Design review: a nanobody against ribonuclease P protein

The starting design is a 119-residue nanobody that sits against a strand, a loop and nearby helices of the ribonuclease P protein component from an Acidimicrobiaceae bacterium.

Starting design: QVQLVESGGGLVQAGGSLRLSCAASGITFIRYYMGWYRQAPGKERELVAGILSRSRYTYYADSVKGRFTISRDNAKNTVYLQMNSLKPEDTAVYYCAARHYFNPNKQYWGQGTQVTVSS

Target: MPSSKRSSPFVSLIKSLVKRKDFLVLQRDGQRVRRGPIQVQFLSSIKSEDVNSVFVGYAISRNVGSAVFRNKIRRQLREIMSQIYKSDADFPKGNYLVRVFPNIKKKSFLEMNTAVNEVINELKKNGI

This is the structural model for those sequences.
Amino acid sequence: MPSSKRSSPFVSLIKSLVKRKDFLVLQRDGQRVRRGPIQVQFLSSIKSEDVNSVFVGYAISRNVGSAVFRNKIRRQLREIMSQIYKSDADFPKGNYLVRVFPNIKKKSFLEMNTAVNEVINELKKNGI
Amino acid sequence: QVQLVESGGGLVQAGGSLRLSCAASGITFIRYYMGWYRQAPGKERELVAGILSRSRYTYYADSVKGRFTISRDNAKNTVYLQMNSLKPEDTAVYYCAARHYFNPNKQYWGQGTQVTVSS
């Protein structure tokens, strides 16, 4: 019986996009894909050390709702992105700016999950 | 067939200047980051400068800021590195690289051009 540590591949975590410069680059040059009230702008990373990483930033303006509501939406979108990332080896590596529009108020969690999946699939097609 | 062909390397005295060029073929140039990497003997390859096609966003390693300028000519499918105030520590093989904006696995390298800076 092999004496192995608990076999736990490092789960690659989605990293936060924090620098303002990176947000601005995505706004100008990112591939823009939108499904309903959810838009993503995407670019692969320029630095070699980042080429296998996923960085995500969220832009949820005050016209979407209260601070409490915006934080709820952010948590839900973060969870959706994380679960797709963990389940999809072909999740495009790079930098994501996730924007949310006010019509999100009319969407269920399931509808948001469907929209995000459609965005990710469209990004895969465009990278081919 | 993708090709990245560097030119402009050579021997130069410290304080001097060189301009590197990289001609790209076989890619849709405006969909790629273009960059210059360098590798000195016994060292890892490092990103020196990078440039996007649709904005003026550029990246420079701290060691070359203020001395090197990257630019691109999308009509000629060519990227340039103007290297001023050269130092002996800039001595390396310089590689042109291209990485697709939307598929990081589409990445290509040139064969490299030697830059040697003597004191």

Numbering runs sequentially along each chain, with no antibody scheme. The binder's CDR3 lies along target F42 to I46 and reaches target G127. CDR1 meets target S44 and I46, CDR2 faces the target helix bearing K21, V25 and D29, and the framework touches target I46 to S48.

All structures and binding effects here are computed predictions, not experimental findings. Each design edits the template, meaning the best design so far, and is compared with it. Edited residues always belong to the binder.

1. N103→H is a predicted regression from the template. The asparagine rests against target G127 and hydrogen-bonds to its backbone. The bulkier histidine may not reproduce that bond, but there is no reliable pose to check.

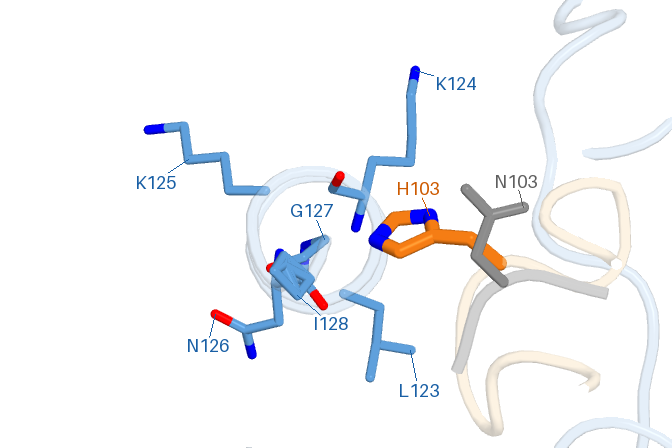
N103→H beside target L123 to I128, with the old side chain gray, the new one orange and target residues blue. Each close-up shows one of several predicted models, with close polar atoms joined by dashes; some don't hold up in repeat predictions, and the text doesn't count them.

2. With Y33→A and L52→N, the complex is expected to be less stable. Y33 hydrogen-bonds to the backbone of target S44 and lies against target I46, while L52 touches target D29. The new contacts are uncertain. Both edits remove nonpolar surface, and neither can be blamed alone.

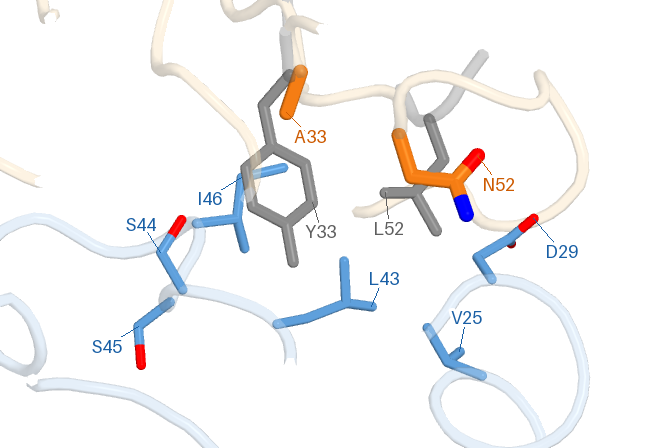
Y33→A and L52→N, laid onto the template's pose, near target V25, D29, S44 and I46.

3. With Y33→R in place, the binder is predicted to bind far worse. No dependable pose emerges. A flexible, charged chain is probably a poor substitute for a flat ring beside target S44 and I46.

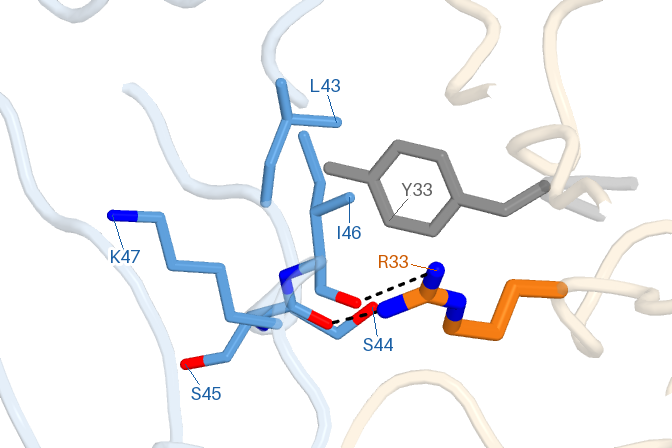
Y33→R beside target L43 to K47.

4. P104→L is modelled as a large step back from the template. Proline sits against target S44 and K93, whereas leucine cannot be placed with confidence. Its longer, branched side chain may crowd this spot.

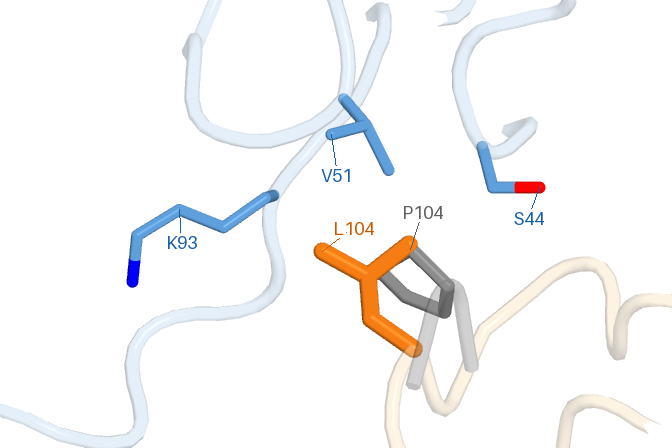
P104→L near target S44, V51 and K93.

5. If the binder takes Y101→S and N103→G, the computed complex is less stable. Y101 leans on target L43 and bonds to target S44 through its own backbone, and N103 holds target G127. The new pose is unresolved. Lost side-chain contacts or a looser loop could be responsible, and the edits cannot be separated.

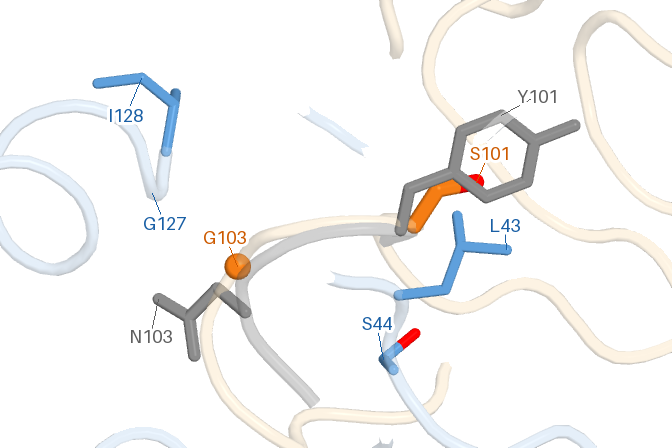
Y101→S and N103→G near target L43, S44, G127 and I128.

6. Carrying F102→S, the binder is expected to bind much worse. Phenylalanine nestles against target Q31, F42 and L43. Small, polar serine presumably cannot cover this largely nonpolar patch, though its placement is uncertain.

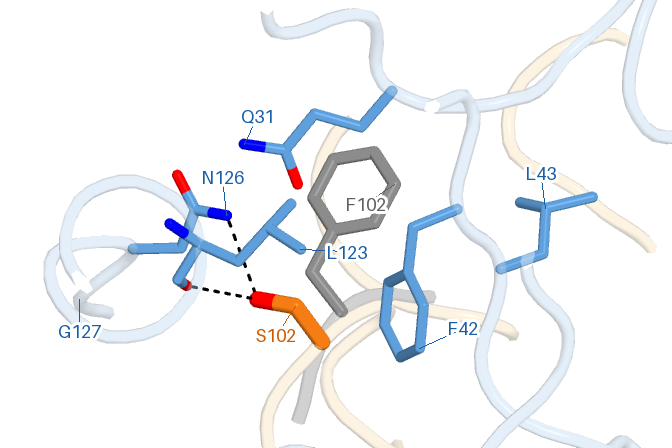
F102→S among target Q31, F42, L43 and G127.

7. R99→Q is a large predicted regression. Arginine hydrogen-bonds to the backbone of target S45 and I46 and touches target V51. Glutamine yields no trustworthy pose; being shorter and neutral, it may fail to reach and hold those backbone groups.

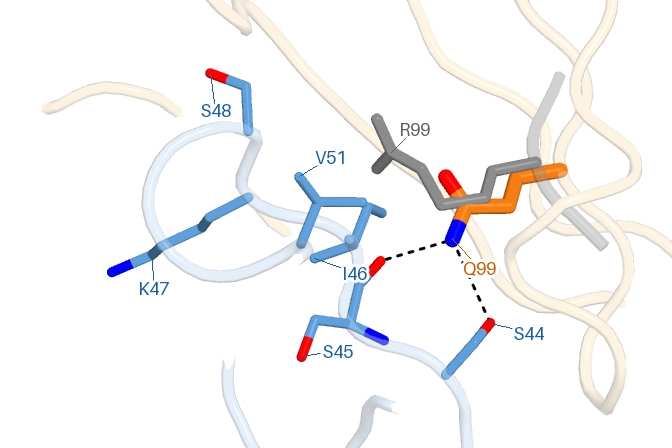
R99→Q beside target S44 to S48 and V51.

8. With Y33→H and P104→S, the complex is predicted to be more stable, and this design becomes the template. H33 keeps tyrosine's contacts and adds a hydrogen bond to the side chain of target S44. S104 trades proline's contacts for packing and a backbone hydrogen bond at target V51. Either new bond could explain the gain. Elsewhere, binder Y37 and L52 gain packing on target S48 and I46 respectively, binder F102 exchanges target L43 for P92, and binder N103 releases target G127.

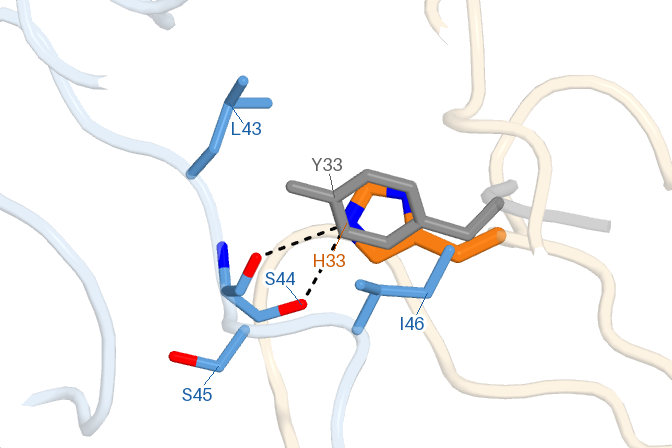
Y33→H beside target L43 to I46.

9. With Y59→E and S104→F in place, modelled binding is far worse. Y59 only grazes target K21, while S104 bonds to the backbone of target V51. Neither replacement is reliably placed. Phenylalanine adds bulk and lacks the hydroxyl, echoing leucine at this position, but the glutamate may also contribute.

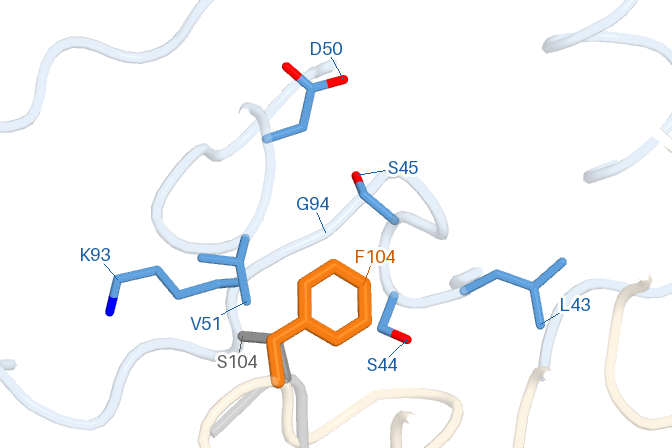
S104→F, laid onto the template's pose, near target S44, V51 and K93.

10. Together, S55→R and Q107→V are computed to fall behind the template. S55 rests on target D29, and Q107 brushes target S48 and V51. Arginine could in principle pair with the aspartate, but no firm pose supports that, and these light contacts leave the loss unexplained.

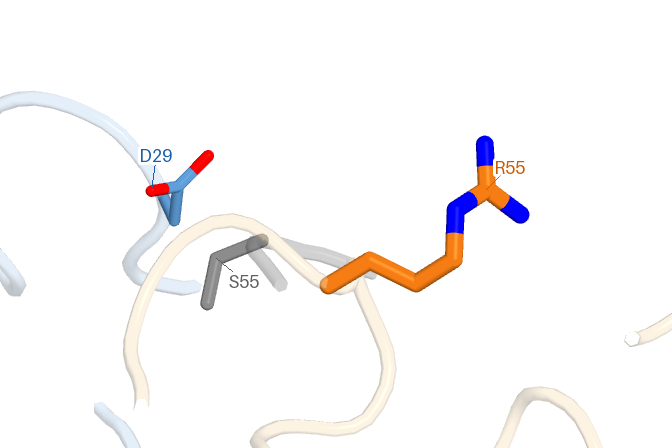
S55→R, laid onto the template's pose, near target D29.

11. Given Y57→R, the predicted complex is less stable. Tyrosine lies against target V25 and R28 and hydrogen-bonds to the latter. Arginine keeps the valine contact but loses the bond and brings a positive charge close to target R28, suggesting repulsion. Binder Y37 also loses its packing on target S48, and binder T58 its backbone bond to target K21.

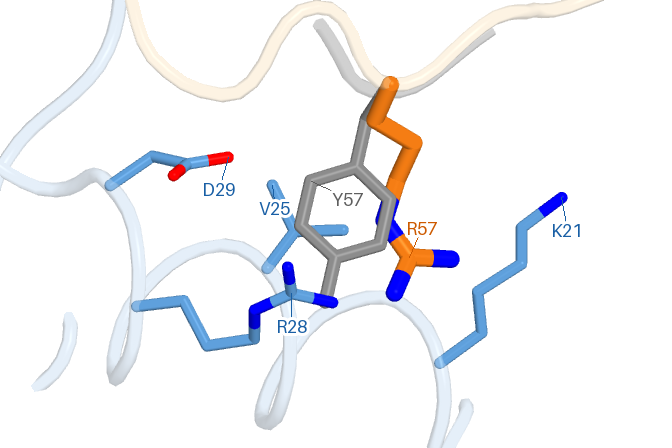
Y57→R near target K21, V25, R28 and D29.

12. With H100→R, the binder is expected to bind far worse. H100 bonds to target S44 through its own backbone, which arginine could also offer. With no settled pose for this design, the contacts do not explain the drop.

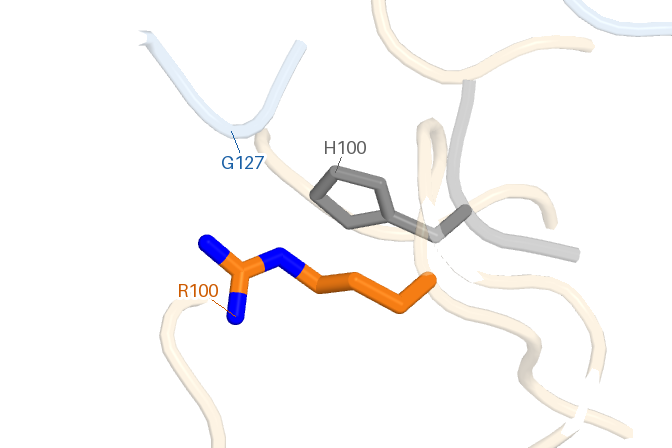
H100→R near target G127.

13. H33→V is a large modelled setback. Histidine bonds to both the backbone and side chain of target S44 and touches target I46. Valine's position is unclear, but its side chain cannot hydrogen-bond. A ring with a polar group, as in histidine or tyrosine, seems to suit this site.

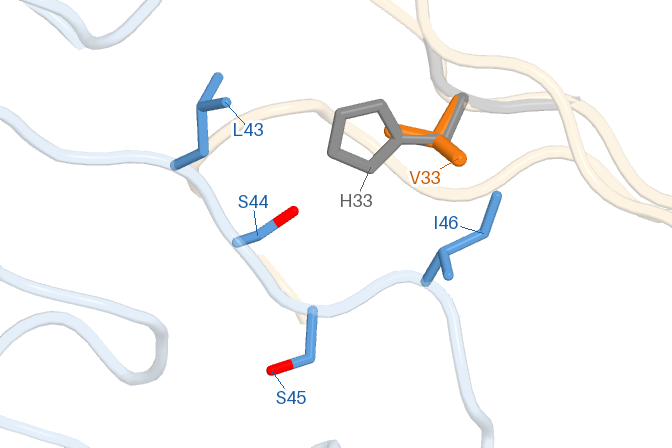
H33→V, laid onto the template's pose, beside target L43 to I46.

14. Once the binder acquires L52→I, the complex is expected to be more stable, and the edit joins the template. Both side chains touch target V25 and I46. Isoleucine's branching may fit better, but the unchanged contacts give no clear reason.

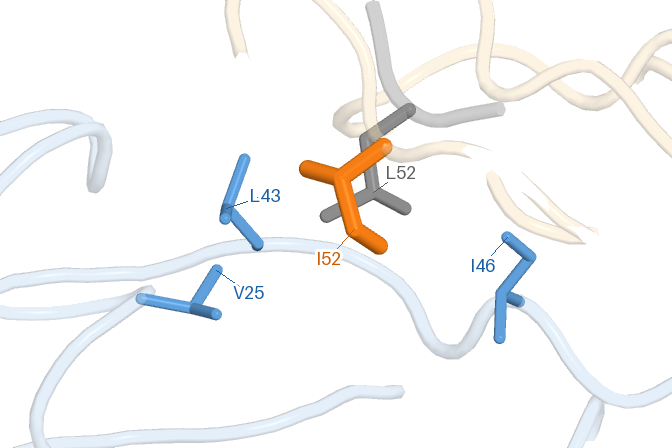
L52→I near target V25, L43 and I46.

15. With F102→E in place, predicted binding is much weaker. Phenylalanine now contacts target Q31, F42, P92, L123 and G127. Glutamate has no convincing pose, and burying its charge among these residues would probably be costly.

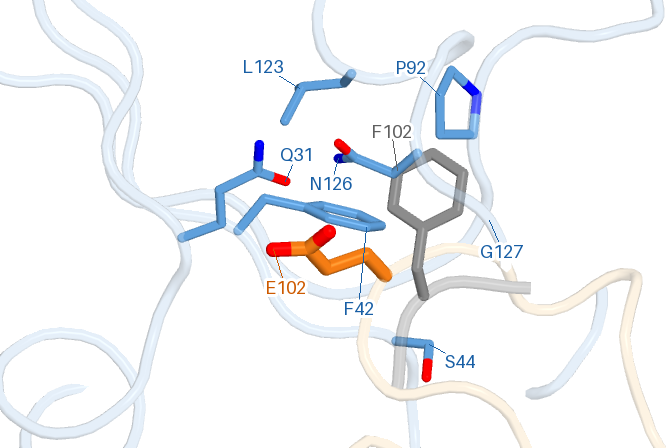
F102→E among target Q31, F42, P92, L123 and G127.

16. F102→I is a large predicted improvement and is carried forward. Isoleucine keeps target Q31, F42 and G127, leaves P92 and L123, and picks up N126. Binder Y101 gains a hydrogen bond to target Q31, binder H100 meets target G127, and binder N103 regains its bond there. Binder I52 and S104 lose packing on target V25 and V51 respectively. A smaller side chain that remains hydrophobic may let the loop settle closer.

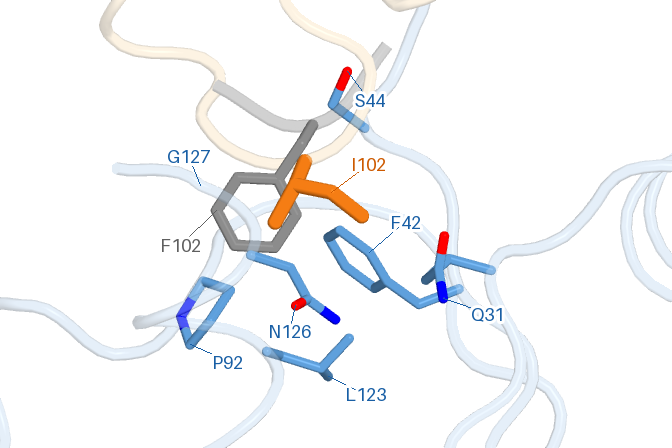
F102→I among target Q31, F42, N126 and G127.

17. With S55→G, the modelled complex is more stable, and the edit is kept. Neither the template's serine nor the glycine holds a steady target contact, so the effect is probably indirect, perhaps through glycine's backbone freedom. Binder I52 shifts from target I46 to D29, and binder K106 gains a hydrogen bond to the backbone of target G127.

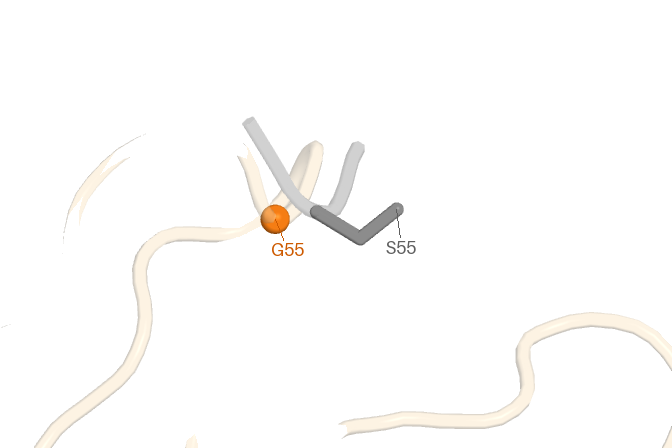
S55→G, with no target residue close enough to draw.

The best design overall is design 17, which carries Y33→H, L52→I, S55→G, F102→I and P104→S. It is predicted to bind far better than the starting design, and its interface is modelled with confidence.

Final design: QVQLVESGGGLVQAGGSLRLSCAASGITFIRYHMGWYRQAPGKERELVAGIISRGRYTYYADSVKGRFTISRDNAKNTVYLQMNSLKPEDTAVYYCAARHYINSNKQYWGQGTQVTVSS

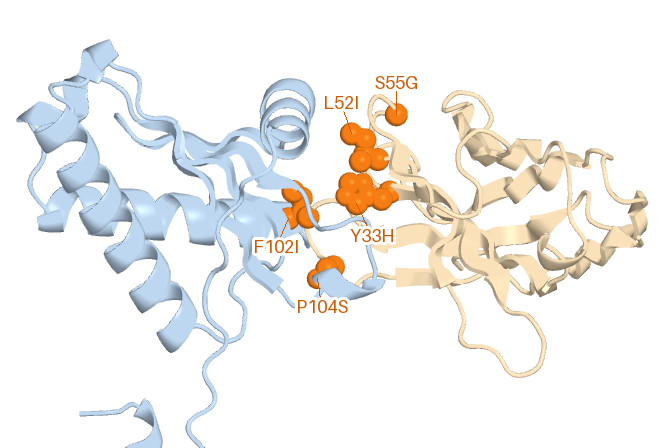
The whole final complex, with the target pale blue, the binder pale orange and side chains that differ from the start as orange spheres.

The predictions favor a binder that hydrogen-bonds along target S44 to I46. That means a polar ring at binder position 33, arginine at 99, and the backbone of binder H100 and Y101 against target S44. At binder 102 they favor a hydrophobic side chain facing target Q31 and F42, with isoleucine the best tried. Beside it, binder N103 holds the backbone of target G127, and a small residue such as serine at 104 suits target V51. In CDR2 they favor isoleucine at 52, glycine at 55, and tyrosine at 57 against target V25.

The predictions argue against small polar or acidic residues at binder 102, bulk at 104, valine at 33 and glutamine at 99. They also disfavor arginine at binder 33, 100 and 57, the last of which faces the like charge of target R28.